# Replacements in an antibody Fv designed against a Roadblock/LAMTOR2 protein

The target was a Roadblock/LAMTOR2 domain-containing protein from Candidatus Lokiarchaeota archaeon.

Target sequence: MDSIQIEKLSKELIKLETVLGIIGIVLVNRNGLTITSRVPRTINEKKMGALAATMFEAMETAIEELNEDIINITVEYDEYQLVVMGATNQVILVTLIEYNIDLGITLIEVEETLNIIQDLIRDDKNVD

Starting Fv, with the heavy and light chains each numbered sequentially: VH: QVQLLESGAVLARPGTSVKISCKASGFVSRWDEFHWVKQRPGQGLEWIGGNILGFDDTMYDPKFQGRVTITADTSTSTVFMELSSLRSEDTAVYYCARSKGVPPLYWGQGTLVTVSS VL: DIQMTQSPSSLSASVGDRVTITCKASQDIDKELSWYQQKPEKAPKSLIYYSDLLADGVPSRFSGSGSGTDYTLTISSLQPEDFATYYCLQYYSDPYTFGGGTKVEIK

All structures, and whether binding rose or fell at each step, were predicted by computation and were not checked by experiment.

Step 1. Heavy F27R ranked lower than the starting design, which remained the current lead. The phenylalanine, in CDR-H1, had rested against target L20, E98 and I101, whereas the arginine found no lasting partner. Heavy K100 gained a salt bridge to target E98, but this did not make up the difference. Despite the nearby glutamate, the patch probably suited a ring that could cover leucine and isoleucine better than it suited a flexible, charged side chain.

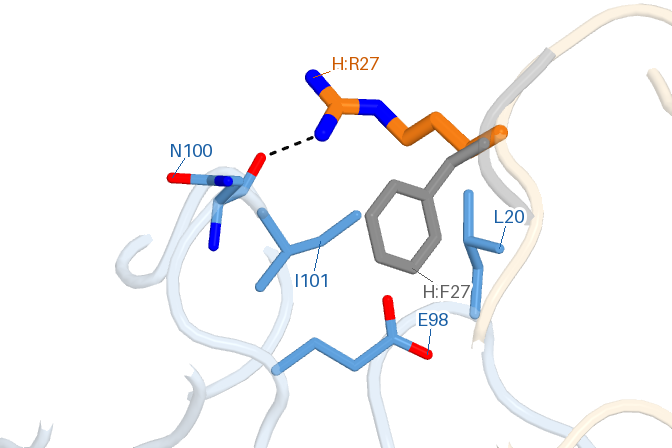
Heavy F27R beside target L20, E98, N100 and I101, with the old side chain in gray, the new one in orange and the target's residues in blue. Here and below, any dashes link polar atoms that lie close in one sampled model; the text counts only contacts that most of the models share.

Step 2. Light A55F left predicted affinity about where it had been. Neither alanine nor phenylalanine at this CDR-L2 position made a persistent contact with the target. The added hydrophobic surface apparently had no target surface to bury itself against, and the alanine was kept.

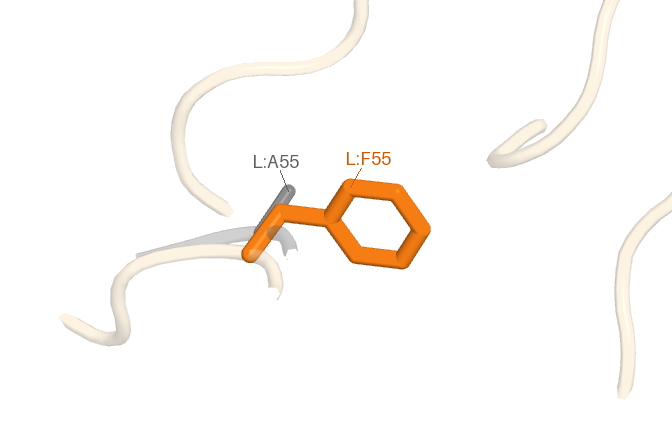
Light A55F, with no target residue near enough to be drawn.

Step 3. With heavy K100F, the modelled interface deteriorated. The lysine, in CDR-H3, had formed a hydrogen bond to the backbone of target I22. Phenylalanine, whose side chain has no donor group, lay against target L20 instead, while heavy S29 and R30 picked up packing against target E98 and E79, respectively. The new packing seemed to be worth less than the polar link to the main chain, and the replacement was dropped.

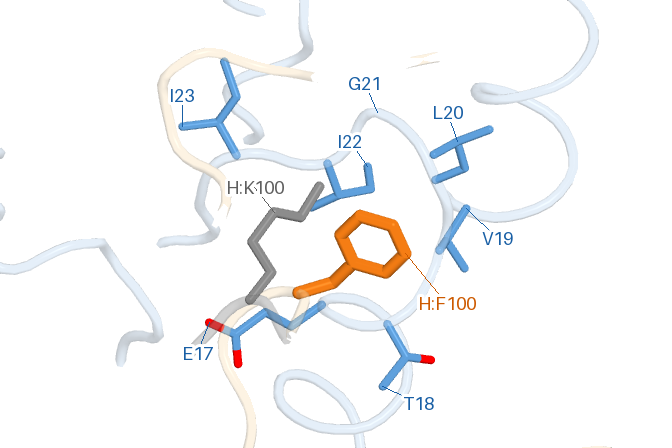
Heavy K100F and the target stretch from E17 to I23.

Step 4. Heavy V102S gave higher predicted affinity and became the current lead. In CDR-H3, the valine had leaned on target T18, while the serine only grazed target E17 and R38. Contacts also shifted further away. Heavy R30 exchanged its salt bridge to target E79 for packing and a hydrogen bond with target Y80, and heavy E33 took over from heavy D57 as a salt-bridge partner of target R41. A small polar side chain may have been easier to accommodate beside the charged target E17 and R38, but the serine's own faint contacts did not explain the gain, which could also have come from the wider rearrangement.

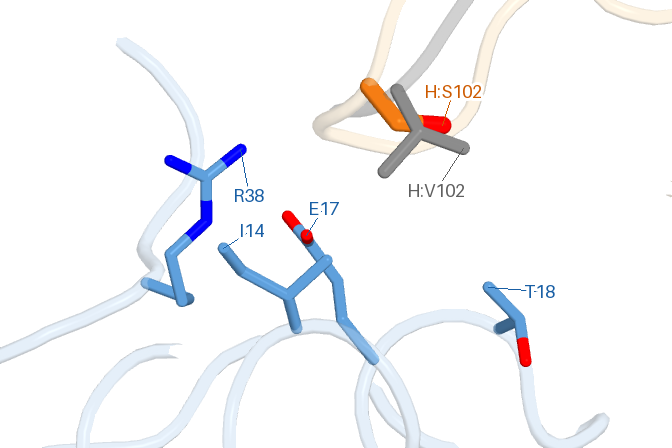
Heavy V102S with target I14, E17, T18 and R38.

Step 5. Light Y50L ranked far lower than the current lead and was discarded. This CDR-L2 tyrosine had lain along a target helix, against K11 and I14, and had hydrogen-bonded to target E7. The leucine variant could not be placed reliably on the target, so its contacts were unknown. Leucine offered hydrophobicity without a flat ring or a hydroxyl, which suggested that hydrophobicity alone was not enough here.

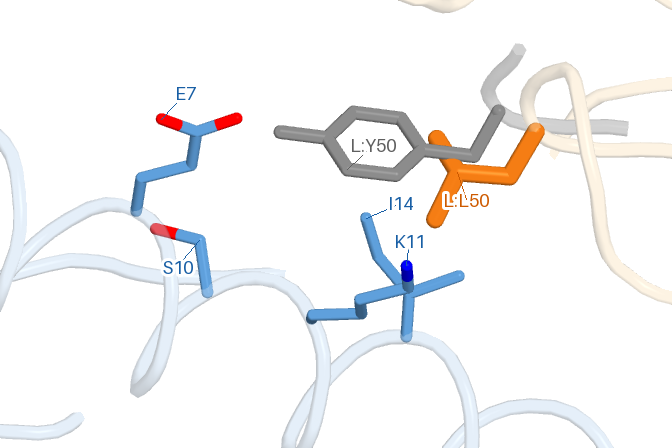
Light Y50L next to target E7, S10, K11 and I14.

Step 6. After light D30H, the ranking was essentially unchanged. This CDR-L1 position had no stable hold on the target with either residue. On the other chain, heavy R30 left target Y80 and returned to its salt bridge with target E79. That it did so without evident cost suggested that its choice of partner mattered little. The current lead kept the aspartate.

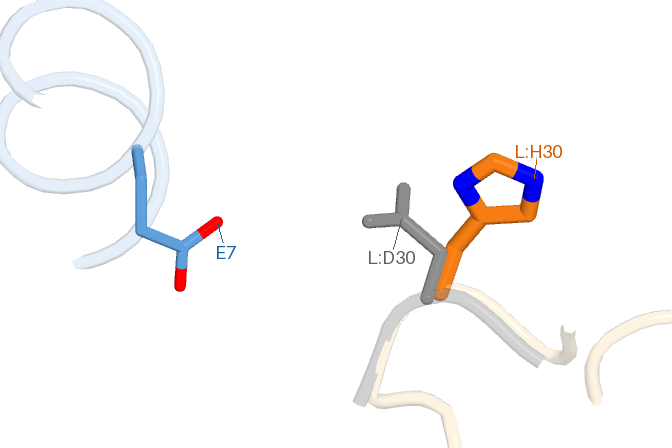
Light D30H shown with target E7.

Step 7. Heavy F55P lowered predicted affinity and was not carried forward. The CDR-H2 phenylalanine had covered target T42, which the proline hardly reached. Target Y80 also lost its contacts with heavy R30 and W31. The missing ring was the simplest explanation, although proline's restricted backbone might also have reshaped the loop and disturbed the neighbouring CDR-H1.

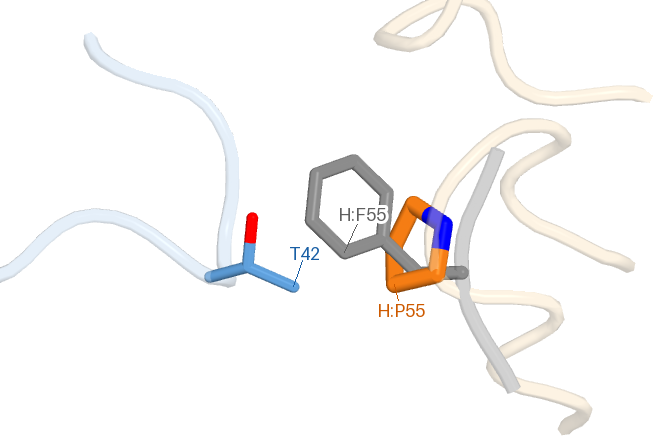
Heavy F55P beside target T42.

Step 8. Heavy K100Y ranked lower. In the current lead, the lysine hydrogen-bonded to the backbone of target E17, V19 and I22. Tyrosine preserved the bond to target I22 and added packing against target I22 and I23, but it gave up the other backbone bonds, and heavy R30 lost its hydrogen bond to target Y80. Taken with step 3, this implied that the site preferred a flexible amine, able to donate to several carbonyl oxygens at once, over an aromatic ring. The lysine stayed.

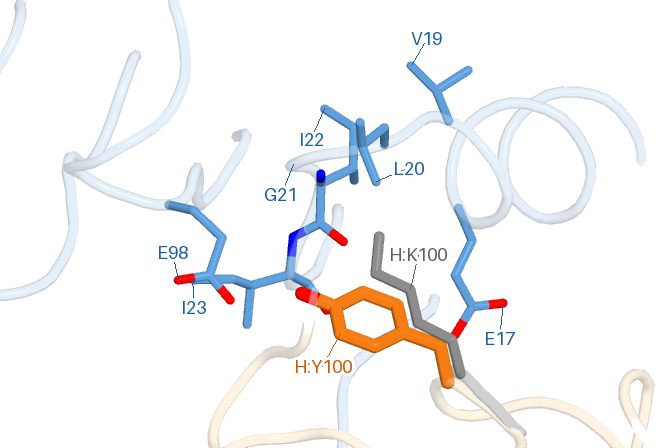
Heavy K100Y among target residues including E17, V19, I22, I23 and E98.

Step 9. Heavy W31M made the modelled interface deteriorate sharply. The CDR-H1 tryptophan had spanned a largely hydrophobic patch formed by target I23, P40, I43 and Y80, of which methionine reached only I23 and P40. Heavy F27 also came away from target L20, and heavy R30 moved from target Y80 to E79. A narrow, flexible side chain probably could not fill the space occupied by the broad indole, and the replacement was rejected.

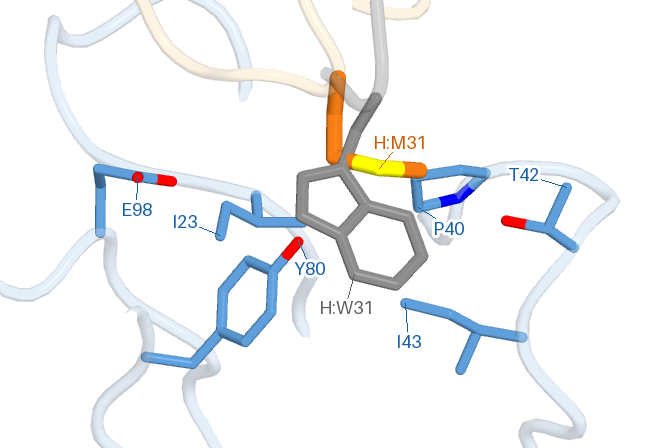
Heavy W31M with target I23, P40, T42, I43, Y80 and E98.

Step 10. For light Y50K, predicted affinity was much lower, so the tyrosine was retained. No dependable bound arrangement emerged for the variant. In principle a lysine could have paired with target E7, the tyrosine's hydrogen-bond partner. However, it also removed the ring from target K11 and I14 and would have brought a positive charge near that target lysine, either of which might have contributed to the loss.

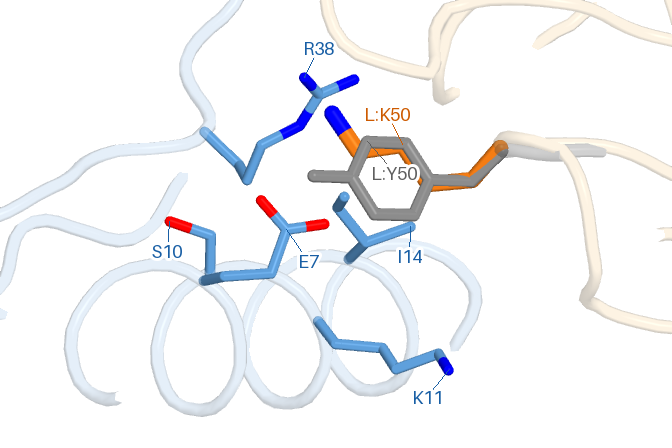
Light Y50K, laid onto the current lead's pose, with target E7, S10, K11, I14 and R38.

Step 11. Light Y50D ranked far lower and was set aside. Its position on the target was again too uncertain for contacts to be read. Aspartate was much shorter than tyrosine and might have been repelled by target E7. Since hydrophobic, positive and negative replacements had all fared badly, the likeliest common cause was the loss of tyrosine's particular combination of a ring against the helix and a hydrogen bond to the glutamate.

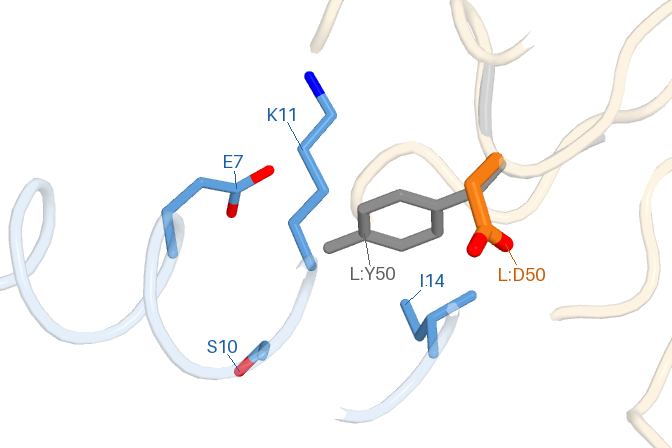
Light Y50D, superimposed on the current lead's pose, with target E7, S10, K11 and I14.

Step 12. Light Y96W made no appreciable difference to predicted affinity. The CDR-L3 tyrosine had hydrogen-bonded to target R41, which the tryptophan merely brushed. Heavy R30 also lost hold of target Y80, and light Y50 lost its hydrogen bond to target E7. The contacts did not explain why these losses were tolerated, although the result hinted that the ring of light Y50 mattered more than its hydrogen bond. The replacement was not adopted.

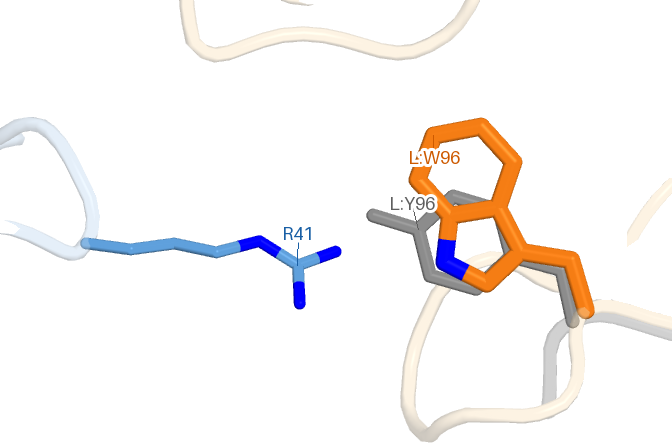
Light Y96W next to target R41.

Step 13. With heavy W31E, predicted affinity was lower, though the fall was smaller than with methionine. Glutamate still lay against target I23, P40 and Y80 and added a hydrogen bond to that tyrosine, but it lost target I43 and sat close to the like charge of target E98. Elsewhere, heavy D57 gained a salt bridge to target R41 and heavy L105 met target T18, while heavy F27 left target L20 and heavy R30 left target Y80. The glutamate's hold on target Y80, or the contacts gained elsewhere, may have softened the loss of the indole. The current lead was unchanged.

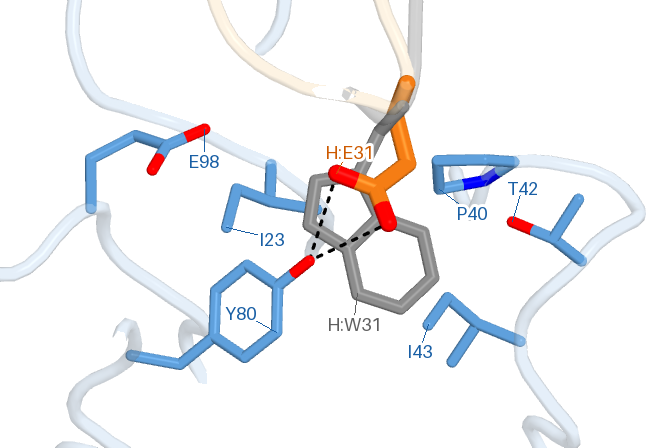
Heavy W31E among target I23, P40, T42, I43, Y80 and E98.

Step 14. Heavy E33Y ranked about level with the current lead. The CDR-H1 glutamate had formed a salt bridge with target R41, whereas the tyrosine hydrogen-bonded to that residue's backbone and rested on target P40. Heavy D57 now packed against target R41 and supplied a salt bridge to it. Heavy R30 switched from target Y80 to E79, and heavy K100 lost its bond to the backbone of target V19. Gains and losses appeared to cancel, perhaps because another acidic residue could serve the target arginine. The glutamate was kept.

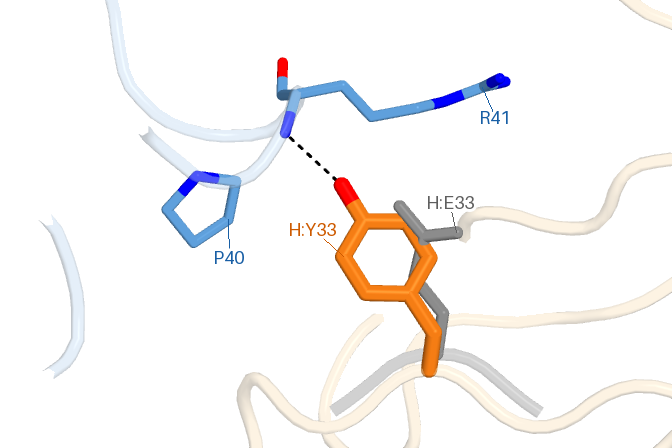
Heavy E33Y with target P40 and R41.

Step 15. Heavy W31V caused a large deterioration in the modelled interface and was dropped. Like methionine, valine held on to target I23 and P40 but reached neither I43 nor Y80. Heavy R30 traded target Y80 for packing and a salt bridge with target E79, and heavy D57 gained contact with target T42, without rescuing the design. Both nonpolar replacements had thus done worse than glutamate, which suggested that reaching across the patch to target Y80 counted for more than simply being hydrophobic.

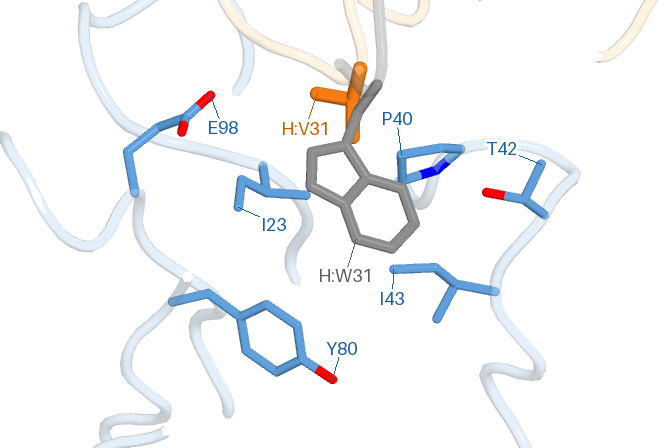
Heavy W31V beside target I23, P40, T42, I43, Y80 and E98.

Step 16. With heavy P104H, the modelled interface improved, and the variant became the current lead. Neither proline nor histidine at this CDR-H3 position touched the target consistently. Nearby, however, heavy S102 gained a hydrogen bond to target R38 and a backbone hydrogen bond with target E17. Heavy G101 lost its backbone bond to target R38, and heavy R30 its hydrogen bond to target Y80. The benefit was presumably indirect: removing the proline may have let the loop settle with the serine from step 4 better placed. No other residue was tried here, so it remained unclear whether histidine itself mattered.

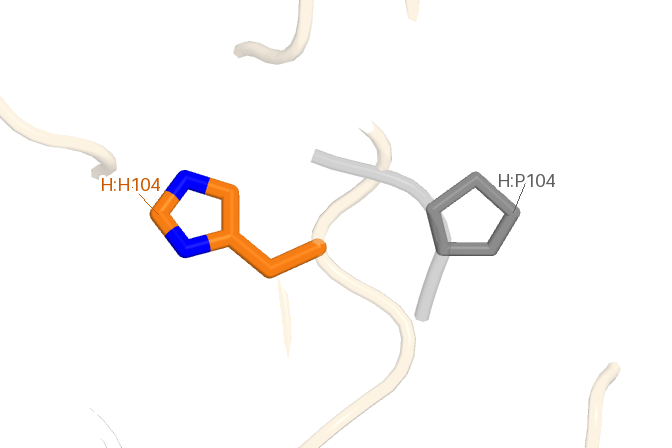
Heavy P104H, with no target residue close enough to appear.

Step 17. Heavy I52L gave far lower predicted affinity, and the isoleucine was retained. In CDR-H2, it had pressed against target R41, while leucine made only glancing contact with target R41 and T42. The losses extended across the interface: heavy W31 no longer reached target I43, heavy S102 lost its backbone hydrogen bond with target E17, and light Y50 stopped packing against target E7. Because the two side chains differed only in their branching, the result pointed to a tight requirement for shape, with a local misfit possibly shifting how the whole Fv sat.

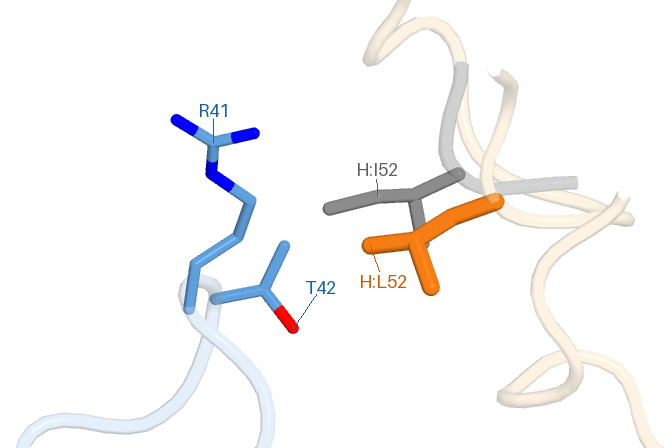
Heavy I52L with target R41 and T42.

The best design overall was the one from step 16, carrying heavy V102S and heavy P104H with an unchanged light chain. It ranked higher than the starting design, and its interface was predicted with moderate confidence.

Final sequence: VH: QVQLLESGAVLARPGTSVKISCKASGFVSRWDEFHWVKQRPGQGLEWIGGNILGFDDTMYDPKFQGRVTITADTSTSTVFMELSSLRSEDTAVYYCARSKGSPHLYWGQGTLVTVSS VL: DIQMTQSPSSLSASVGDRVTITCKASQDIDKELSWYQQKPEKAPKSLIYYSDLLADGVPSRFSGSGSGTDYTLTISSLQPEDFATYYCLQYYSDPYTFGGGTKVEIK

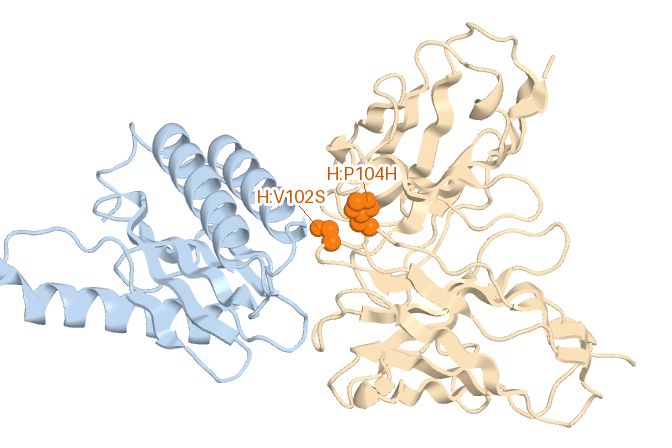
The whole final complex, with the target in pale blue, the binder in pale orange and the side chains changed by heavy V102S and P104H as orange spheres.

Against this target, the predictions favored aromatic side chains on the main packing surfaces. Heavy position 31 needed the breadth of tryptophan to span target I23, P40, I43 and Y80, and light position 50 did best with tyrosine against the helix bearing target E7, K11 and I14. Phenylalanine was preferred to arginine at heavy 27, beside target L20, and to proline at heavy 55, beside target T42. In the final model, light Y49 and L53 added packing along the helix, and light K31 and D52 paired with target E7 and K11, respectively, although these positions were never varied.

Around target R41, the predictions favored the beta-branched isoleucine at heavy 52, while the polar partners at heavy 33 and light 96 each tolerated the one replacement tried. In CDR-H3, they favored lysine at heavy 100 to bond with the backbone of target V19 and I22, a small polar serine at heavy 102 facing target E17 and R38, and histidine over proline at heavy 104. They weighed against shrinking or charging the aromatic anchors, putting a ring in place of heavy K100, and treating leucine as equivalent to isoleucine at heavy 52. Larger side chains at light 30 and 55, which did not engage the target, brought no predicted benefit.